Side-chain changes in a minibinder against SsrA-binding protein

The target is SsrA-binding protein from Nostoc sp.

Target sequence: MSDKSESYKVITDNRQARYLYEILETFEAGIQLTGTEVKSIRAGKVNLQDGYALLRDGEIWLINAHISPYNASGQYFNHEPRRTRKLLLHRQEIRKLIGKVEQQGLTLVPLKMYLKRGWVKVSIALGKGKKLHDKRESLKRRQDQRDMQRAMKNY

Starting binder sequence: SLDEFFTVNGQKQFAIKLYEASDNEDFEELALAVMQDDDLAREVGRILRAGDYDALQEVMRRVLLENGFSEEDAEEIAREYREKAEEYLQ

Co-folded model of the target and the binder:
Amino acid sequence: MSDKSESYKVITDNRQARYLYEILETFEAGIQLTGTEVKSIRAGKVNLQDGYALLRDGEIWLINAHISPYNASGQYFNHEPRRTRKLLLHRQEIRKLIGKVEQQGLTLVPLKMYLKRGWVKVSIALGKGKKLHDKRESLKRRQDQRDMQRAMKNY
Amino acid sequence: SLDEFFTVNGQKQFAIKLYEASDNEDFEELALAVMQDDDLAREVGRILRAGDYDALQEVMRRVLLENGFSEEDAEEIAREYREKAEEYLQ
């Protein structure tokens, strides 16, 4: 516990993302979590396959990543598994991403979630959809954007 | 609202904003701590509601020590964090 400075542990790896996307760049992001989410993540109960990241109003959000409820907690003290979660990136990284995503039609996808120095971090990739899968991802992205707009109104 | 600012979620959002506004990479550790530890976020909220910036500095110093920073670095970074938070909230 006291020697966190050098620790690094992958919790989950979104291997399907490299199959679906050409990975152009990766970014390490922090993530805002509740206490029950941290416990579930440390137990390995997270799935990134349906997730993507969205830029809005100068902020970056992780959408539709699934973190299972924590079994030792009652439902009154648990999180929504697929809630929208705020990511932490440096301002210059956010600005760079806004330009690329808006002008080039690229997608931000989570590649892995890991512990670094005891904190949960997410690797986010700037990806270009491969031709075979572009249609499927475009339809899913439009649906998830509508869902995020609904969630942001509640936030 | 000011009341929402002092809640656990409000303090997690404040820690993110303070880190994003700073050029100090050492604030990342403190932001992550607040963002991912409900008890710490609640404690910081109580401290800031009381306006007790000395207590804020001490809490942040302890967080840094627990995460492997030297005593000198923890003192310096915690002071800078306290100063930035106080400036932001004025």
């Amino acid at each position: 516990m006291s020697d966190k400075s050098e620790s690094y542990k992958v919790i989950t790896d979104n291997r399907q993302a490299r199959y679906l996307y050409e990975i152009l760049e990766t970014f390490e992001a922090g993530i805002q979590l509740t206490g029950t989410e941290v416990k579930s993540i440390r137990a390995g109960k997270v799935n990134l396959q349906d997730g993507y990241a969205l830029l809005r109003d100068g902020e970056i959000w992780l959408i539709n990543a699934h973190i299972s409820p924590y079994n030792a907690s009652g439902q009154y003290f648990n999180h929504e598994p697929r809630r929208t979660r705020k990511l932490l990136l440096h301002r210059q990284e956010i600005r760079k991403l806004i330009g690329k995503v808006e002008q080039q039609g690229l997608t931000l996808v989570p590649l892995k979630m890991y512990l670094k120095r005891g904190w949960v971090k997410v690797s986010i990739a700037l990806g270009k959809g491969k031709k075979l899968h572009d249609k499927r991802e475009s339809l899913k992205r439009r649906q998830d954007q509508r869902d995020m707009q609904r969630a942001m109104k509640n936030y | 609202s000011l009341d929402e600012f002092f809640t656990v979620n409000g303090q997690k959002q404040f820690a993110i904003k303070l880190y994003e506004a700073s050029d100090n990479e050492d604030f990342e550790e403190l932001a992550l701590a607040v963002m991912q530890d409900d008890d710490l976020a609640r404690e910081v909220g109580r401290i800031l509601r009381a306006g007790d910036y000395d207590a804020l500095q001490e809490v942040m110093r302890r967080v840094l020590l627990e995460n492997g920073f030297s005593e000198e670095d923890a003192e310096e970074i915690a002071r800078e964090y306290r100063e930035k938070a106080e400036e932001y909230l004025q």

Nothing here is measured: every structure and every effect on binding is a computed prediction.

Step 1. Does D23W+E29Y compromise the starting design's predicted binding?

Result: Yes, predicted binding is compromised, and the starting design stays. Binder E29, on helix 3, forms a salt bridge with target R117 and both hydrogen-bonds to and rests against target W119. Tyrosine cannot supply that charge, which may matter, although the change at the binder's non-contacting loop residue D23 could contribute.

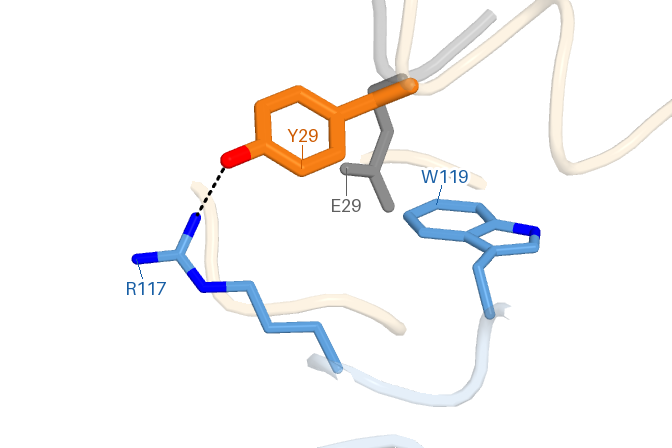
E29Y near target R117 and W119, with the old side chain gray, the new one orange and target residues blue. In every panel, a dashed line is a polar contact in that particular model; the text counts only contacts that most of the models share.

Step 2. Does E29F+D38P+F69H give better predicted affinity than the best design so far?

Result: No, predicted affinity is poorer. The binder again gives up the E29 salt bridge, while proline cannot replace D38's hydrogen bond to the backbone of target G35. Binder F69 only grazes target R117 beforehand. The variant has no reliable placement, so its own contacts are unknown.

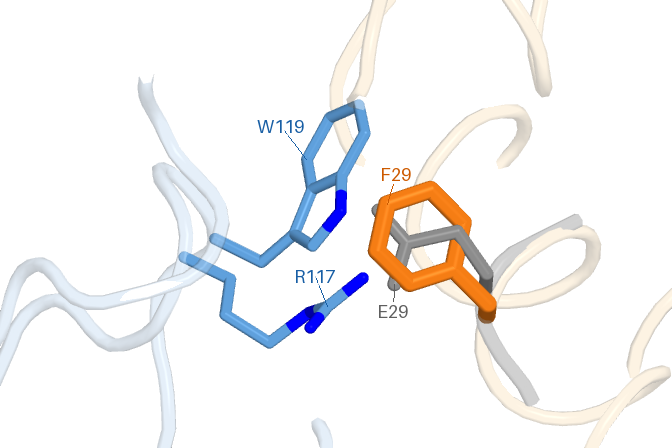
E29F laid onto the earlier pose, beside target R117 and W119.

Step 3. Is the K12E+L32K variant predicted to bind more tightly than the best design so far?

Result: No, modelled binding is far weaker. Binder K12, on helix 2, lies against target Q32 and hydrogen-bonds to the backbone of target L33, a bond glutamate cannot donate. Binder L32 nestles against target W119 and K121, where lysine would probably meet a like charge.

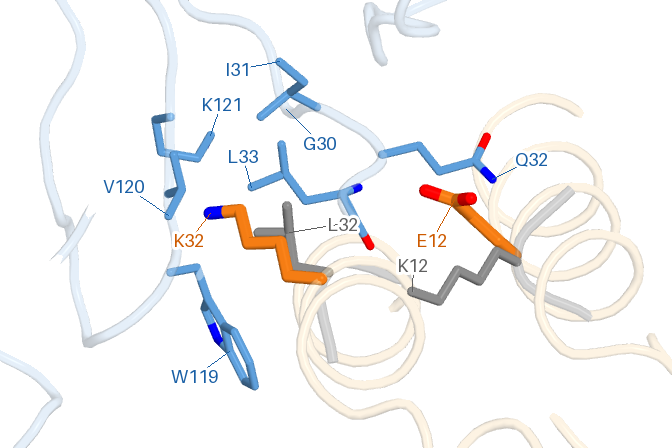
K12E+L32K on the earlier pose, near target Q32, L33, W119 and K121.

Step 4. Does K12S+L32Q cost anything in predicted binding?

Result: Yes, much of the predicted binding is lost. Neither new side chain is charged, so repulsion alone cannot explain both this step and the previous one. Losing the binder's long lysine, its nonpolar leucine, or both is a likelier common cause.

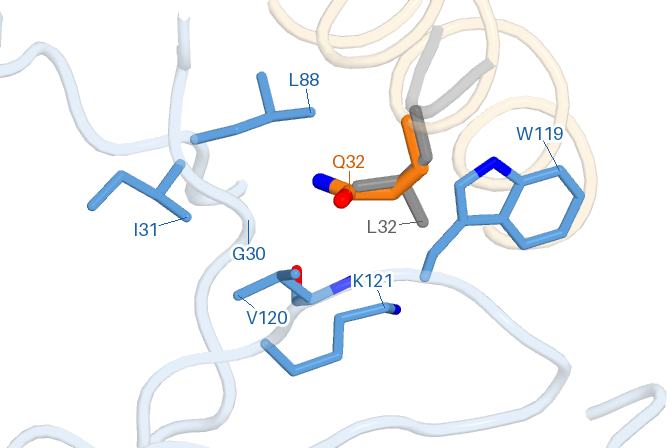
L32Q among target G30, L88, W119 and K121.

Step 5. Is M35V+N67H neutral for predicted binding?

Result: No, it is predicted to be beneficial, and both changes carry forward. On binder helix 3, V35 keeps methionine's packing against target Q32 and L88 and its backbone hydrogen bond with target L33, but no longer reaches target I31. On helix 5, H67 trades asparagine's hydrogen bonds to target K4 and R117 for contact with target W119, a plausible partner for a ring.

Elsewhere, binder Q13 and E20 gain hydrogen bonds to target K86 and R91 respectively, binder Y19 meets target L89, and binder N9 loses its bond to target Q32. Either change could be responsible.

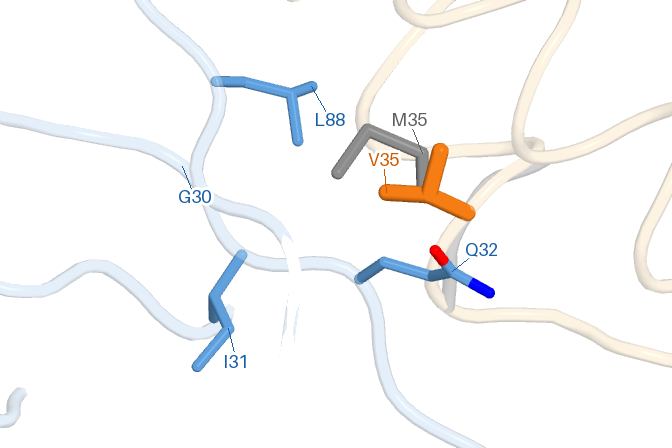
M35V beside target I31, Q32 and L88.

Step 6. Which is predicted to bind more tightly, the E29F+Q36S variant or the best design so far?

Result: The best design so far, by a wide predicted margin. Binder Q36, on helix 3, hydrogen-bonds to the backbone of target I31 and V120 while fitting against target L33, W119 and V120. Serine is probably too short for this, and phenylalanine also forfeits binder E29's hydrogen bond to target W119.

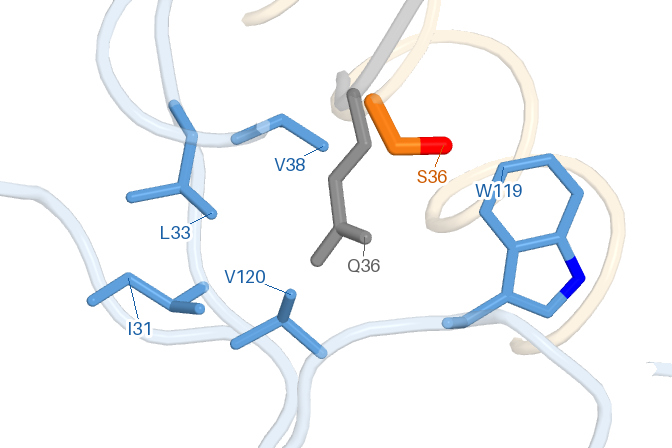
Q36S on the earlier pose, near target I31, L33 and V120.

Step 7. Does Q13L+V35Q+Q36W compromise predicted binding?

Result: Yes, predicted binding suffers severely. Leucine cannot make binder Q13's hydrogen bonds to target Q32 and K86, and V35Q puts a polar group beside target L88. Tryptophan lacks the amide with which binder Q36 engages the target backbone. Any of these could explain the drop.

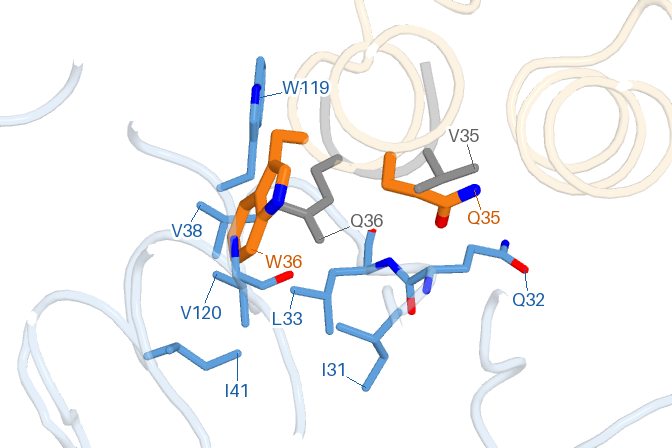
V35Q+Q36W on the earlier pose, near target I31, Q32, L33 and V120.

Step 8. Does S22T+L32K+H67R improve predicted affinity over the best design so far?

Result: No, expected affinity is much poorer. Binder loop residue S22 bonds to target H90 through its backbone, which threonine could in principle preserve. Suspicion therefore falls more on the other changes, which put positive charges where binder L32 and H67 lean on target W119.

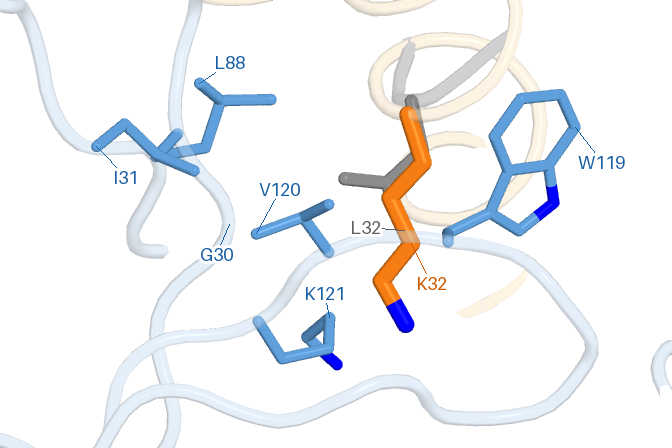
L32K on the earlier pose, near target W119 and K121.

Step 9. Is the A33L+V35L variant expected to bind more tightly than the best design so far?

Result: No, computed binding is far weaker. Binder A33 sits against target W119, and binder V35 against target Q32 and L88. Both stay nonpolar but grow, suggesting that this face of helix 3 has little room for leucine's branched bulk.

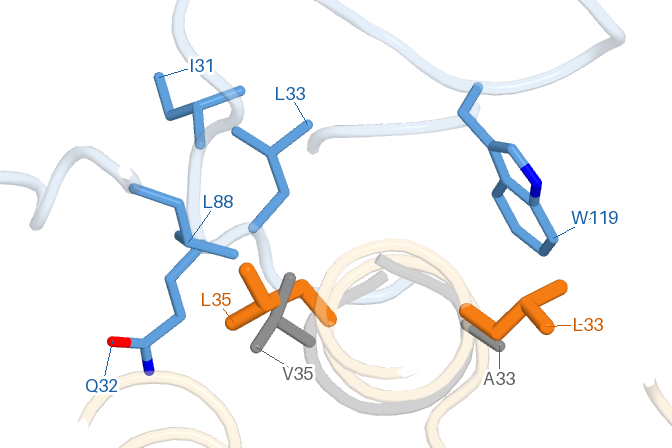
A33L+V35L on the earlier pose, near target Q32, L88 and W119.

Step 10. Does K12F+H67W cost any predicted binding?

Result: Yes, the predicted loss is large. Phenylalanine cannot reproduce binder K12's hydrogen bond to the backbone of target L33, and tryptophan may be too big where binder H67 meets target W119.

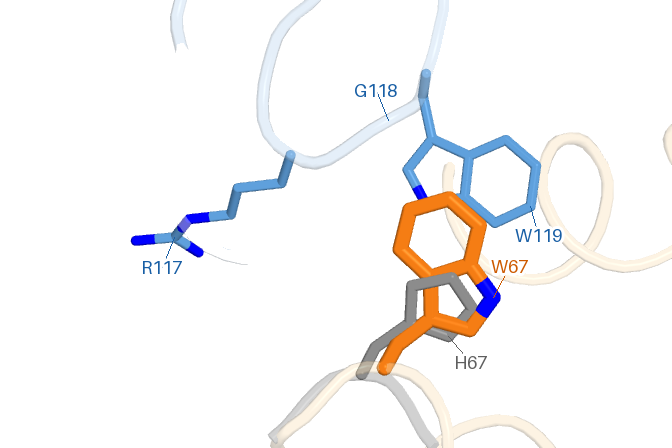
H67W on the earlier pose, beside target R117, G118 and W119.

Step 11. Is I16L+Q36Y neutral for predicted binding?

Result: No, it is predicted to be highly detrimental. Binder I16, on helix 2, contacts target Q32, K86 and L88, and leucine alters its shape. Tyrosine removes binder Q36's backbone-binding amide, the more drastic change chemically, though their effects are not separated here.

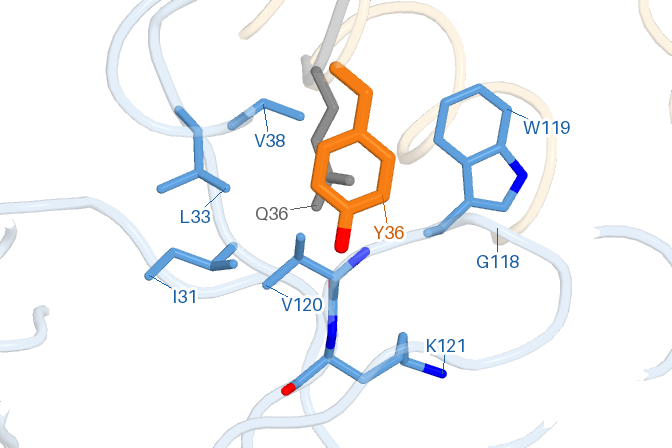
Q36Y on the earlier pose, near target I31, L33, W119 and V120.

Step 12. Which has the tighter predicted binding, the E29R+E66L variant or the best design so far?

Result: The variant, by a large predicted margin, and it becomes the best design so far. Binder R29 gives up glutamate's hydrogen bond to target W119 and lies along target R117 despite their like charges. Binder position 66 has no lasting contact before or after.

Meanwhile, binder E28 leaves both a salt bridge with target K121 and the like charge of target E28 to touch and hydrogen-bond to target H90. Binder D38 gains contact with target T34, and binder K12 loses its packing against target Q32. This rearrangement may help, but the contacts at the changed positions do not explain the gain.

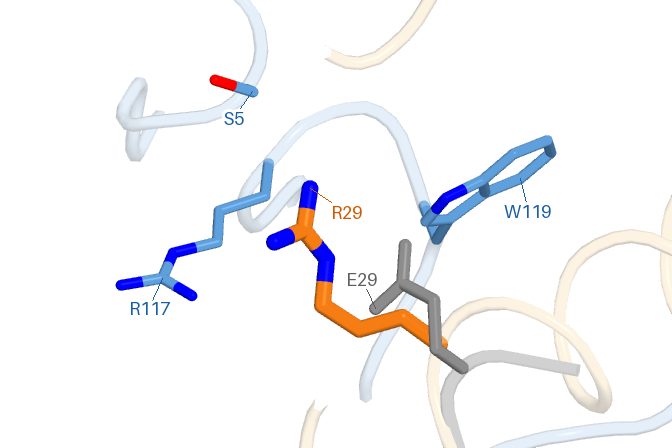
E29R near target S5, R117 and W119.

Step 13. Does R29D+A33G+L66E compromise predicted binding?

Result: No, it strengthens predicted binding, and all three changes are kept. Binder D29 rests against target W119 and forms a salt bridge with target K121, plausibly replacing repulsion with attraction. Binder G33 only brushes target W119, and the restored E66 still has no steady partner.

Removing alanine's methyl group may let the binder settle differently: its Y19 now hydrogen-bonds to the backbone of target G30, its H67 meets target G118, and its F69 meets target R117. Binder D38 loses its hold on target T34 and G35.

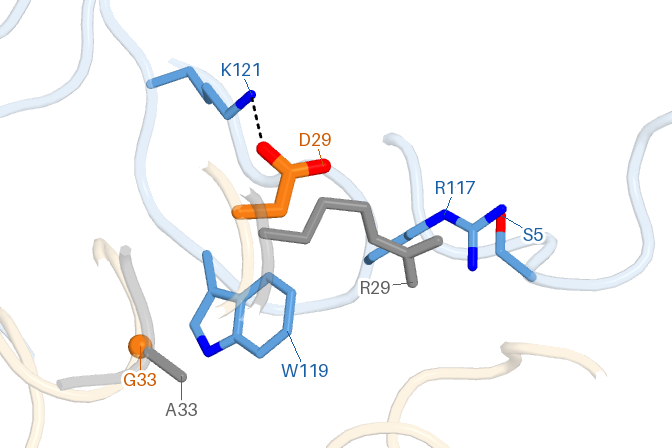
R29D+A33G near target R117, W119 and K121.

Step 14. Does Q13T+H67L give better predicted affinity than the best design so far?

Result: No, predicted affinity is far poorer. Binder Q13 now scarcely reaches target Q32, whereas binder H67 hydrogen-bonds to the backbone of target R117 and fits against target G118 and W119. Losing that polar ring is the likelier cause.

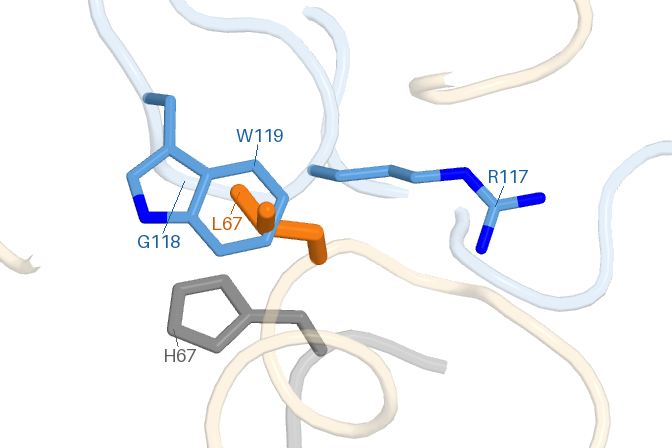
H67L on the earlier pose, beside target R117, G118 and W119.

Step 15. Is the D38A+F69A variant predicted to bind more tightly than the best design so far?

Result: No, modelled binding is much weaker. Neither alanine keeps a stable target contact, and binder H67 slips off target G118, although binder D29 gains a salt bridge with target R117. Since binder D38 only skims target G35, the loss probably owes more to removing the F69 ring from target R117 and W119.

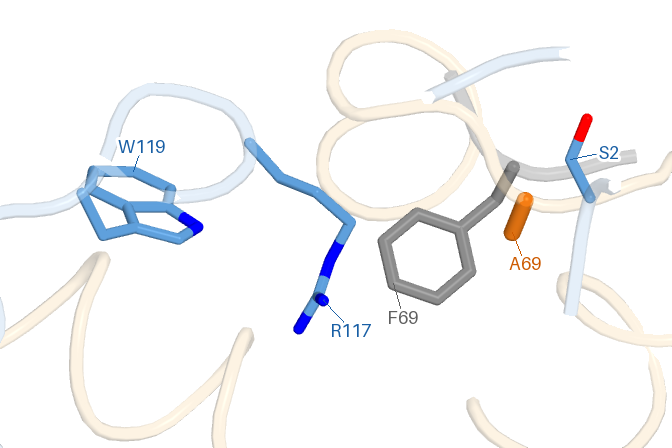
F69A near target S2, R117 and W119.

Step 16. Does I16L+F69Y cost anything in predicted binding?

Result: Yes, predicted binding falls, and neither change is kept. Binder L16 touches target K86 and L88 as isoleucine does, while binder Y69 keeps target R117 but loses target W119. The added hydroxyl may displace the ring, though a poorer leucine fit remains possible.

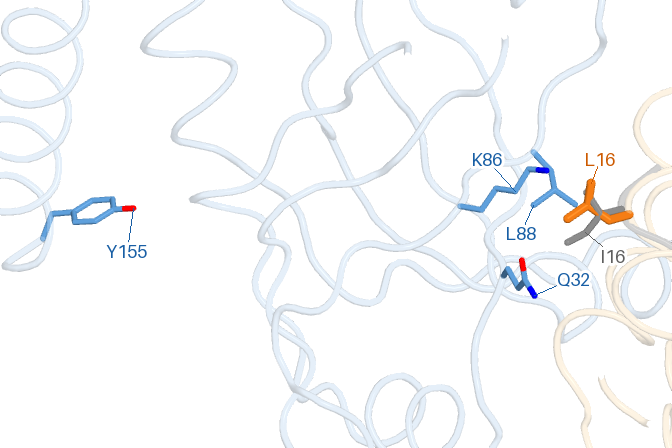
I16L beside target Q32, K86 and L88.

The best design overall comes from step 13. It differs from the start by E29D+A33G+M35V+N67H and is predicted to bind far better, with a confidently modelled interface.

Final binder sequence: SLDEFFTVNGQKQFAIKLYEASDNEDFEDLALGVVQDDDLAREVGRILRAGDYDALQEVMRRVLLEHGFSEEDAEEIAREYREKAEEYLQ

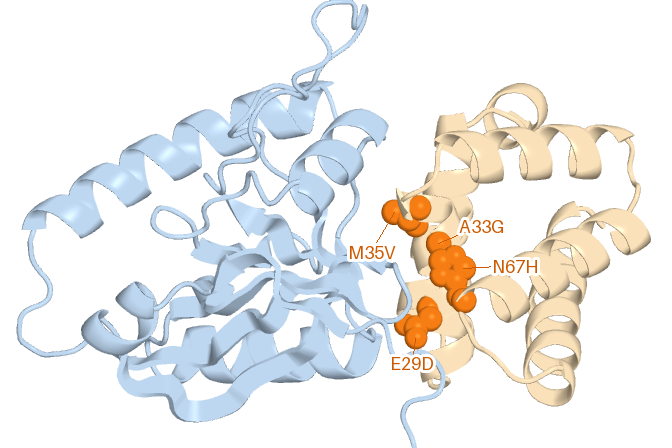
The final complex, with the target pale blue, the binder pale orange and side chains that differ from the start as orange spheres.

The predictions favor a binder that hydrogen-bonds to the target's backbone and fits closely around target W119, though grouped changes make each preference an inference. On binder helix 3, they favor glutamine at 36 for the backbone of target I31 and V120, leucine at 32, a tiny residue at 33 and compact valine at 35. Aspartate suits binder position 29, but arginine also appears in an improved design, so negative charge is not essential there.

Around this core, they favor the binder's H67 and F69 against target R117 and W119, its K12 bonding to target L33, and its I16 and Y19 against target L88. They disfavor variants that replace binder Q36 or K12, make position 32 polar, put an aromatic ring at 29, enlarge 33 and 35 together, or give up H67 or F69.